Redesigning a nanobody against Cas2

The surface this nanobody covers is a set of strands on the CRISPR-associated endoribonuclease Cas2 from the TACK group, together with neighboring loops and helices. It mixes hydrophobic side chains with acidic and polar groups. Every structure and binding effect described here is inferred by computation, not observed.

Target sequence: MQYILVYDVSEDDVRNKLRRLLEDYGAKRIQYSAFTAELEEPQLMEIMQKAERLLRGVNGSLIAIPVCSKDESKRISIGRRMEETTVF

Starting nanobody: EVQLVESGGGLVQAGGSLRLFCAASGFTVSRYYMAWLRQAPGKRREWVALITPSGNTVYADSVKDRFTISRDNAKNTVSLQMNSLKPEDTAIYFCARVSSFPDWLWGQGTQVTVSS

Predicted complex (target, then binder):
Amino acid sequence: MQYILVYDVSEDDVRNKLRRLLEDYGAKRIQYSAFTAELEEPQLMEIMQKAERLLRGVNGSLIAIPVCSKDESKRISIGRRMEETTVF
Amino acid sequence: EVQLVESGGGLVQAGGSLRLFCAASGFTVSRYYMAWLRQAPGKRREWVALITPSGNTVYADSVKDRFTISRDNAKNTVSLQMNSLKPEDTAIYFCARVSSFPDWLWGQGTQVTVSS
Repeated sequence: MQYILVYDVSEDDVRNKLRRLLEDYGAKRIQYSAFTAELEEPQLMEIMQKAERLLRGVNGSLIAIPVCSKDESKRISIGRRMEETTVF
Repeated sequence: EVQLVESGGGLVQAGGSLRLFCAASGFTVSRYYMAWLRQAPGKRREWVALITPSGNTVYADSVKDRFTISRDNAKNTVSLQMNSLKPEDTAIYFCARVSSFPDWLWGQGTQVTVSS
């Protein structure tokens, strides 16, 4: 399934690590904070789990918006999203 | 108490422009991913534009360079400037606060009709 992955991360170091994580799964940058990727559900879950670890303790988030490749009866489903937390 | 209300829809000629507004109450728009989606007759709801808490914007390919999402933090509103409108842009447009499913908050929508 095709996804749009959007992030908002204030710390440059964490943002760069998140970008590299997405690229490792074959995601391609389409806009400043946005990537597109063809992913199966297990791959998406792996990405979100790894992203959660990268975002732990920092102000930031990653969301996934599924985009179906067929257009006529297509549904854009709300994707899974890592919880955003700053705890200190 | 948490609410989104869309406005600014209407009938416009192809090639024209229209500006949609989304007023939020009960929460601060700048703390969330905010989005515009649309639903054309007989079609499923599709994503159009998104603005992140930091103010970064993302657009669907079909509207890129024609639509601009923006946010007015003082008025707690999100807006969508739509230029170079085409008949295929005809839809009900919805403002949304992005969250984990099923916790998305939706407005009731505003109709945009583009005549040729």

Numbering runs sequentially along each chain, without an antibody scheme. Swaps are always in the nanobody, and each design is compared with the working design, the best so far, which is initially the starting nanobody.

The first design makes the swap Y59K in CDR2, where the tyrosine's backbone hydrogen-bonds to target Q31. The change is computed to be about neutral. The nanobody shifts, but lysine keeps the bond, which needs no particular side chain.

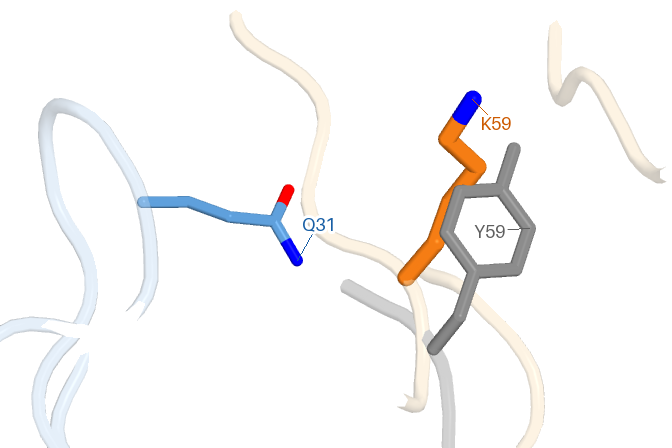
Y59K beside target Q31, with the old side chain in gray, the new one in orange and the target in blue. Only one of the repeated predictions is pictured each time, with dashes for its possible hydrogen bonds; the description keeps to bonds found in a majority of the models.

N56G removes a CDR2 side chain that rests against target Y32 and hydrogen-bonds to target S33. Predicted binding hardly changes. Glycine loses both contacts while nanobody Y33 settles against target S61, so the asparagine seems dispensable.

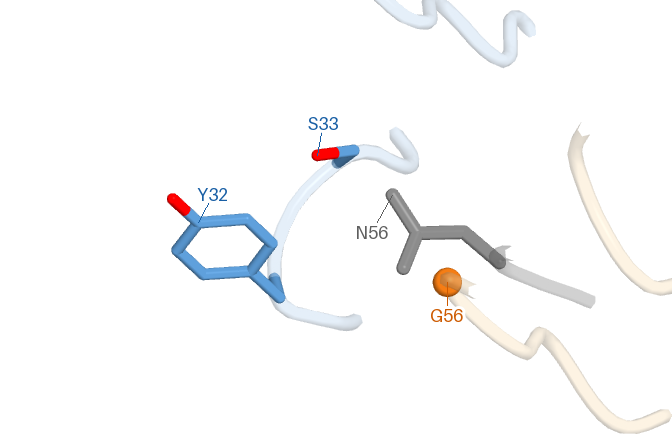
N56G with target Y32 and S33.

N56R and Y59I together replace that asparagine and the tyrosine bonded to target Q31. This design is expected to bind about as well as the working design. Isoleucine keeps the backbone bond. Arginine loses the asparagine's contacts and lies near the like charge of target R15, at no evident net cost.

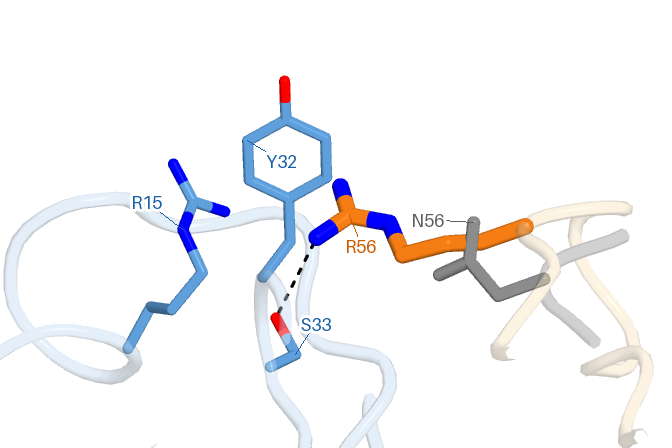
N56R with target R15, Y32 and S33.

Next come L50Y and S99L. In CDR2, L50 grazes target V6, I63 and I65, while S99 in CDR3 has no lasting contact. The pair is predicted to destabilize the complex. No reliable binding arrangement emerges. Tyrosine may be too bulky for that hydrophobic patch, though either swap could be responsible.

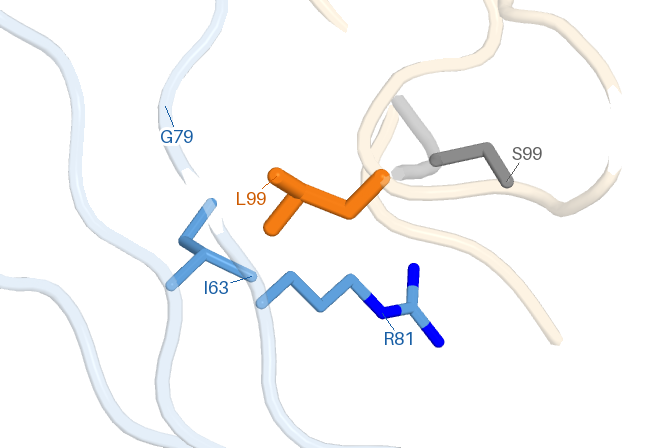
S99L laid onto the earlier pose, with target I63, G79 and R81.

T52I and V58R alter CDR2, where T52 lies against target D8 and V58 against target V6, Q31 and A34. Together they are computed to be unfavorable, and the nanobody cannot be placed with confidence. Possibly a long, charged arginine fits poorly in valine's compact site.

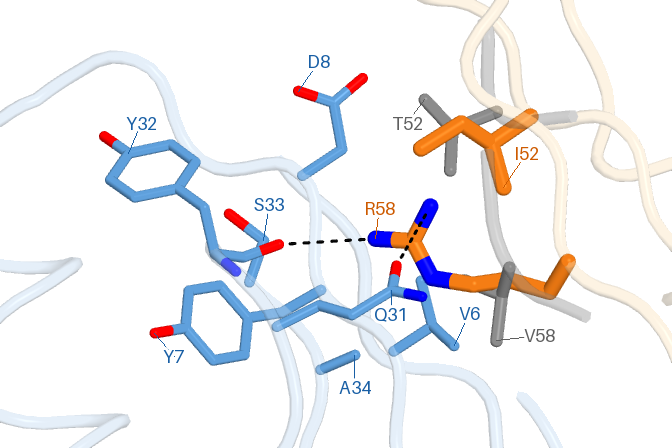
V58R and T52I with target V6, D8, Q31 and A34.

Y33L is paired with S100E. In CDR1, Y33 contacts target V6, D8 and I63 and hydrogen-bonds to target S61 and the D8 backbone; S100 in CDR3 has no regular partner. The result is expected to be a weaker binder, with an uncertain pose. Losing the broad ring may matter, as may the added charge.

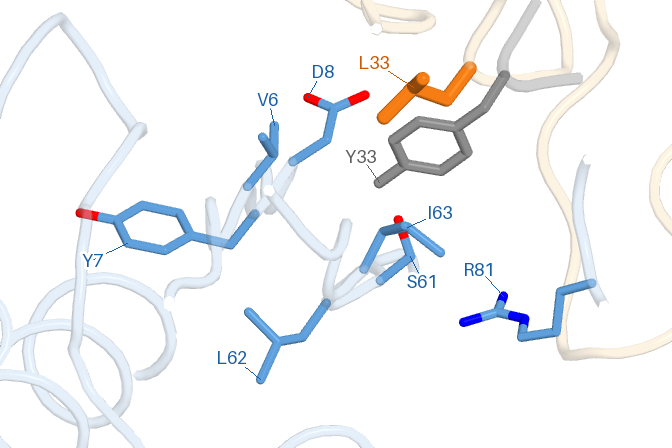
Y33L with target V6, D8, S61 and I63.

N56I and V58F replace the residues touching target Y32 and S33 and target V6, Q31 and A34, respectively. A destabilized complex is predicted, without a dependable structure. Since position 56 tolerates both glycine and arginine, crowding by the phenylalanine is the likelier cause.

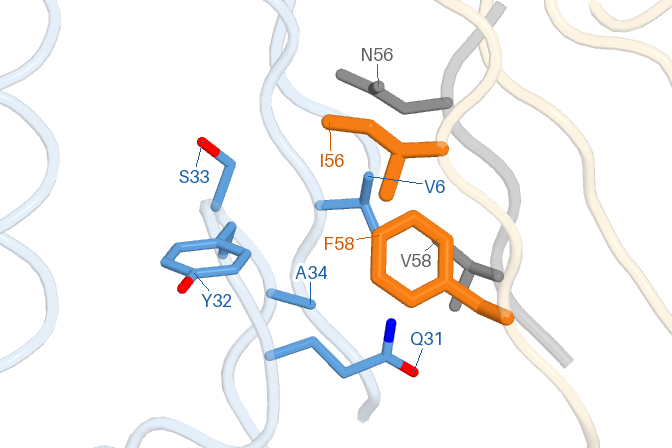
V58F and N56I with target V6, Q31, Y32, S33 and A34.

S54Y changes a CDR2 serine that hydrogen-bonds to target D8 through both backbone and side chain. The computed effect is roughly nil. Tyrosine keeps the backbone bond and lies along target D8, V9 and S10. Nanobody N56 moves its bond from target S33 to D8, and nanobody P53 loses touch with D8, so gains and losses may cancel.

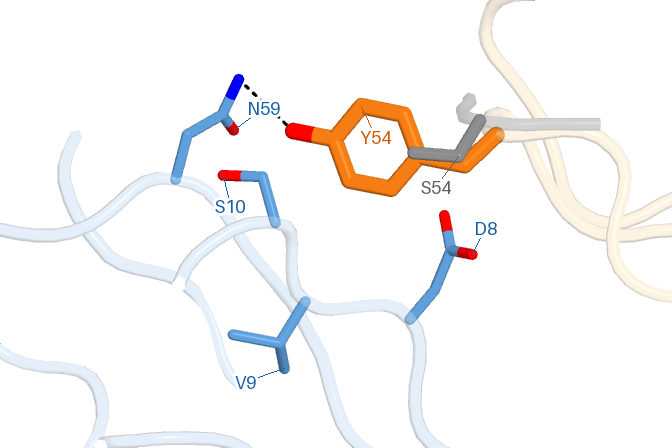
S54Y with target D8, V9 and S10.

T52Y and S99M enlarge the threonine beside target D8 and a serine with no stable contact. This combination is computed to be unfavorable. The modelled placement is unreliable; a rigid ring may not fit at 52, but the methionine's part is unknown.

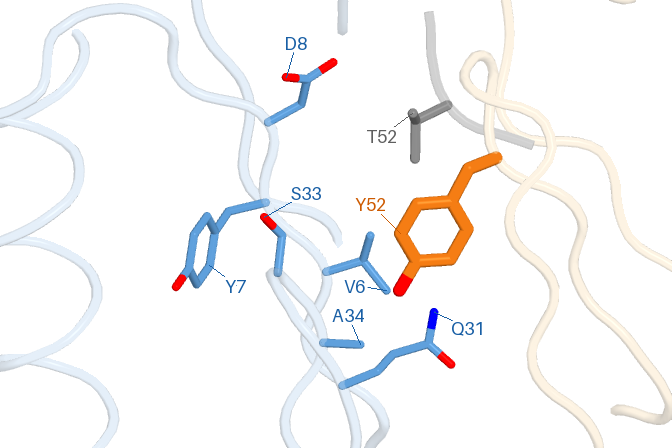
T52Y with target V6, Y7, D8 and S33.

N56T and V58T put threonine in place of the asparagine at target Y32 and S33 and the valine at target V6, Q31 and A34. The design is expected to bind more weakly, and it finds no convincing pose. Threonine is shaped like valine, so an unwelcome hydroxyl in a hydrophobic contact is a plausible cause.

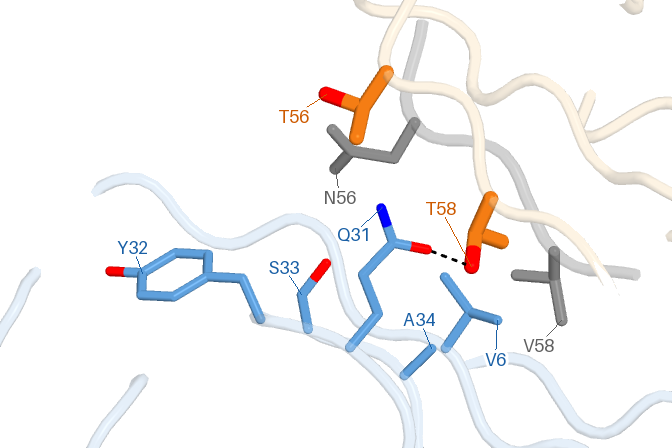
V58T and N56T with target V6, Q31, Y32, S33 and A34.

L50Q alone replaces the leucine that brushes target V6, I63 and I65. It is predicted to destabilize the complex, leaving the binding mode unresolved. Those hydrocarbon side chains offer an amide no hydrogen-bond partner, which probably explains the loss.

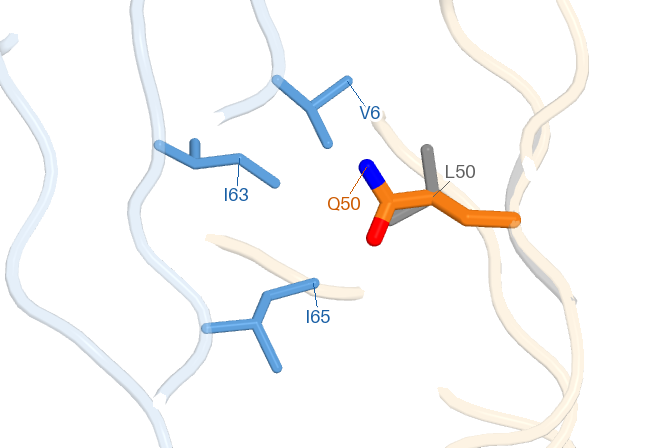
L50Q laid onto the earlier pose, with target V6, I63 and I65.

S54H and W104Y change the serine bonded to target D8 and a CDR3 tryptophan with no persistent contact. Binding is expected to stay much the same. Histidine retains the bonds to D8 and tyrosine reaches target I78, suggesting that more contact need not mean more stability. The starting nanobody remains the working design.

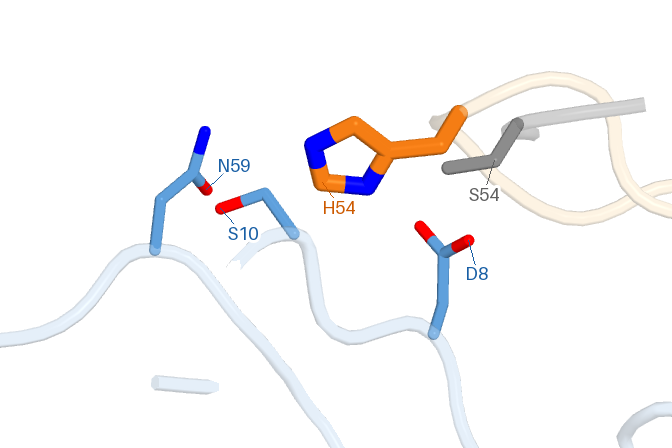
S54H with target D8, S10 and N59.

In CDR3, F101Y and P102N replace a phenylalanine lying against target I78 and a proline that makes no regular contact. The pair is computed to be favorable and enters the working design. The nanobody repositions, with Y101 only skimming target F88 and N102 still without a partner. These contacts do not explain the gain, though removing proline may let the loop relax.

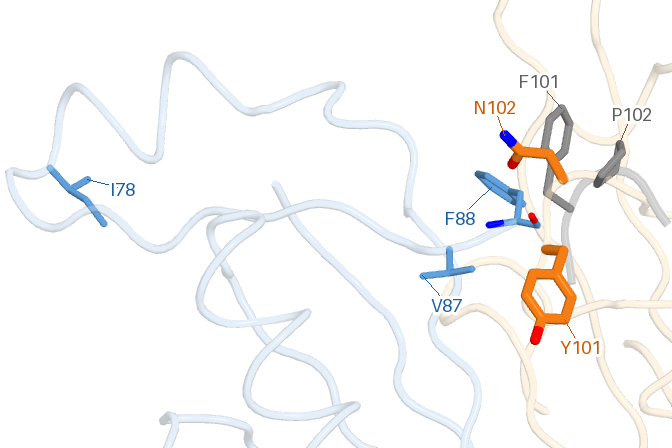
F101Y and P102N with target I78, V87 and F88.

S54D and Y59N alter the residues hydrogen-bonded to target D8 and Q31, respectively. A much weaker binder is expected, and no trustworthy pose is found. Both positions have accepted other side chains, so repulsion between the new aspartate and target D8 is the leading suspect.

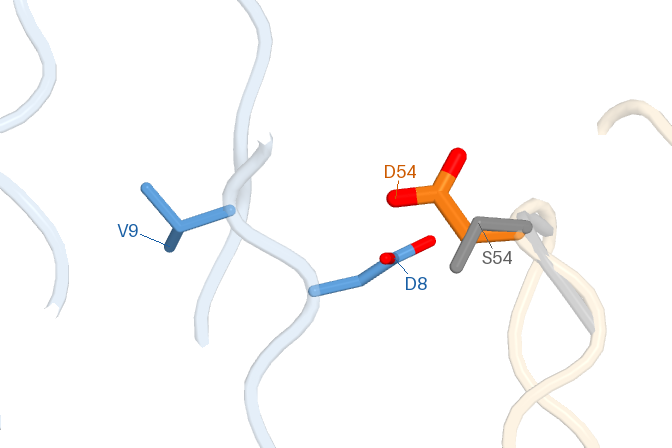
S54D laid onto the earlier pose, with target D8 and V9.

T52K and S100V replace the threonine against target D8 and a serine now lightly touching target I63, V87 and F88. They are predicted to destabilize the complex greatly, and its geometry becomes uncertain. Lysine might have paired with D8, but that charge match is evidently not enough here. Either swap may be at fault.

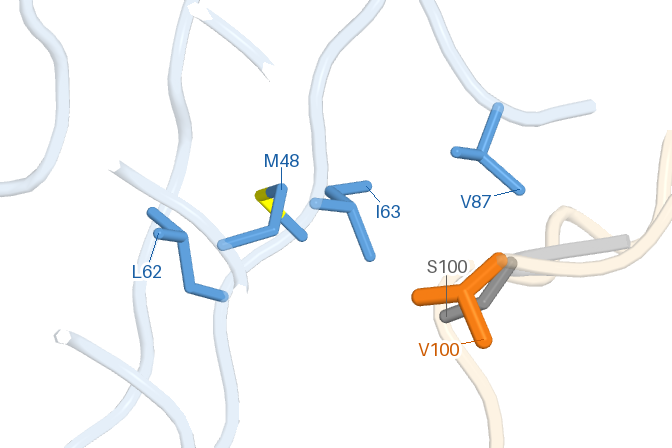
S100V laid onto the earlier pose, with target M48, L62, I63 and V87.

L50V shortens the leucine at the edge of target V6, I63 and I65. This design is expected to be a stronger binder, and the swap is carried forward. Valine itself only grazes V6 and I65, but nanobody Y33 gains contact with target Y7, T52 bonds to target D8, and W104 meets target I65, while N56 leaves target Y32. A smaller, still hydrophobic residue probably lets its neighbors seat better.

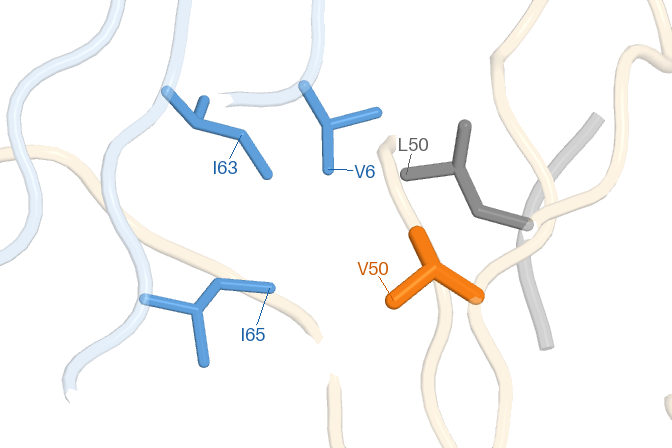
L50V with target V6, I63 and I65.

V98I and S99Q change a CDR3 valine resting on target I63 and the serine beside it, which has no firm contact. The two are predicted to stabilize the complex and join the working design. Isoleucine spans target I63 and I65, nanobody Y101 reaches target L44 and A64, and glutamine finds no steady partner. Fuller hydrophobic packing is a likely reason, although neither swap is tested alone.

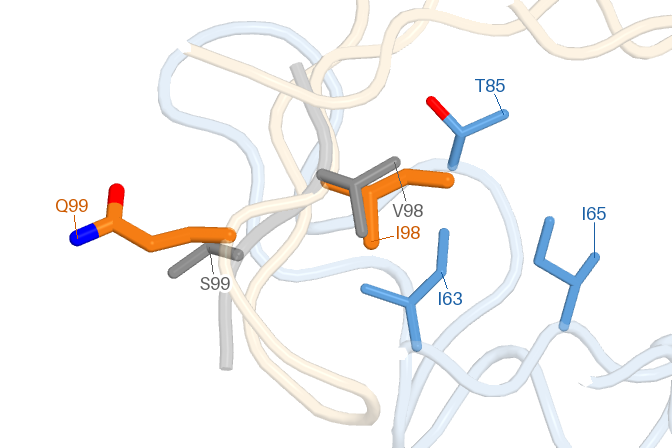
V98I and S99Q with target I63, I65 and T85.

Y33F comes with T52R. The tyrosine contacts target V6, Y7, D8, S61 and I63, with hydrogen bonds to S61 and the D8 backbone, and the threonine bonds to D8. This pairing is computed to be favorable and is kept. Phenylalanine gives up the bonds but preserves the packing. Arginine lies against target V6 and D8 and bonds to the backbone of target Y7, Y32 and S33, a network its branched tip may form more readily than lysine can. Nanobody S100 gains a backbone bond to target A64, while W47 leaves target V67 and N56 loses its bond to target S33. The credit cannot be divided between the swaps.

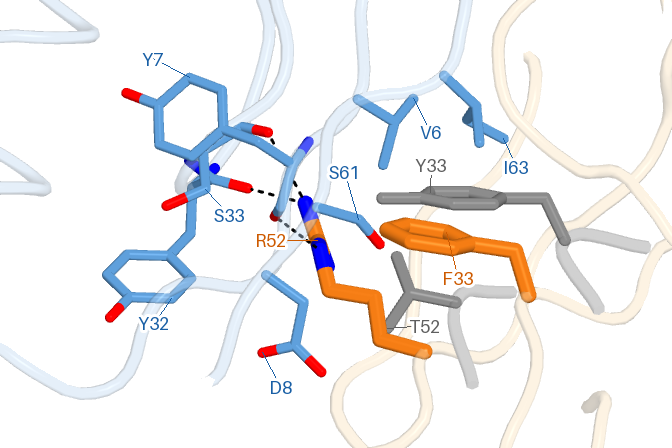
Y33F and T52R with target V6, Y7, D8, Y32, S33, S61 and I63.

This last design is the best overall, carrying Y33F, L50V, T52R, V98I, S99Q, F101Y and P102N. It has a confidently modelled interface and is expected to be a far stronger binder than the starting nanobody.

Final nanobody: EVQLVESGGGLVQAGGSLRLFCAASGFTVSRYFMAWLRQAPGKRREWVAVIRPSGNTVYADSVKDRFTISRDNAKNTVSLQMNSLKPEDTAIYFCARIQSYNDWLWGQGTQVTVSS

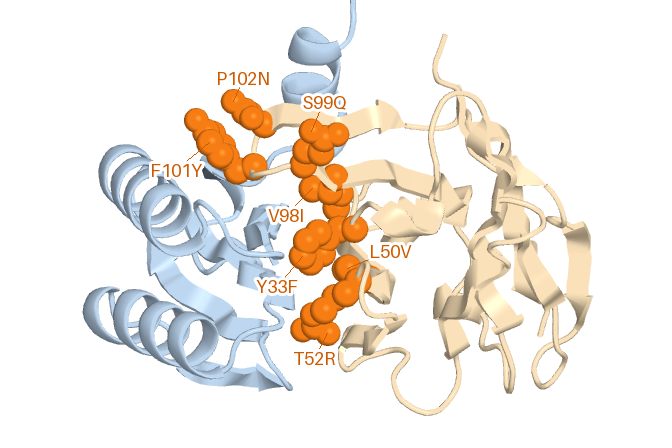
The final complex, with the target in pale blue, the nanobody in pale orange and the changed side chains as orange spheres.

The predictions favor closely fitted hydrophobic side chains over target V6, I63 and I65: an aromatic ring at nanobody position 33, valines at 50 and 58, and isoleucine at 98. Aromatic residues extend the modelled interface onto the target's helices, with Y101 against target L44 and M48, W104 against target I65, I78 and M82, and framework W106 against target I78 and G79. Framework W47 and R44 meet target I4 and C68, respectively.

Around target D8 and its neighboring backbone, the predictions favor hydrogen-bond donors, with arginine at nanobody position 52, alongside F33, and serine or histidine at 54, where tyrosine is also tolerated. Nanobody positions 59 and 100 bond through their backbones to target Q31 and A64, and side chains at 56 and 59 appear fairly free to vary. The clearest thing to avoid is a polar residue such as glutamine at 50. Evidence from paired swaps also argues against bulk at 50, bulk or polarity at 58, losing the ring at 33, and a negative charge facing target D8.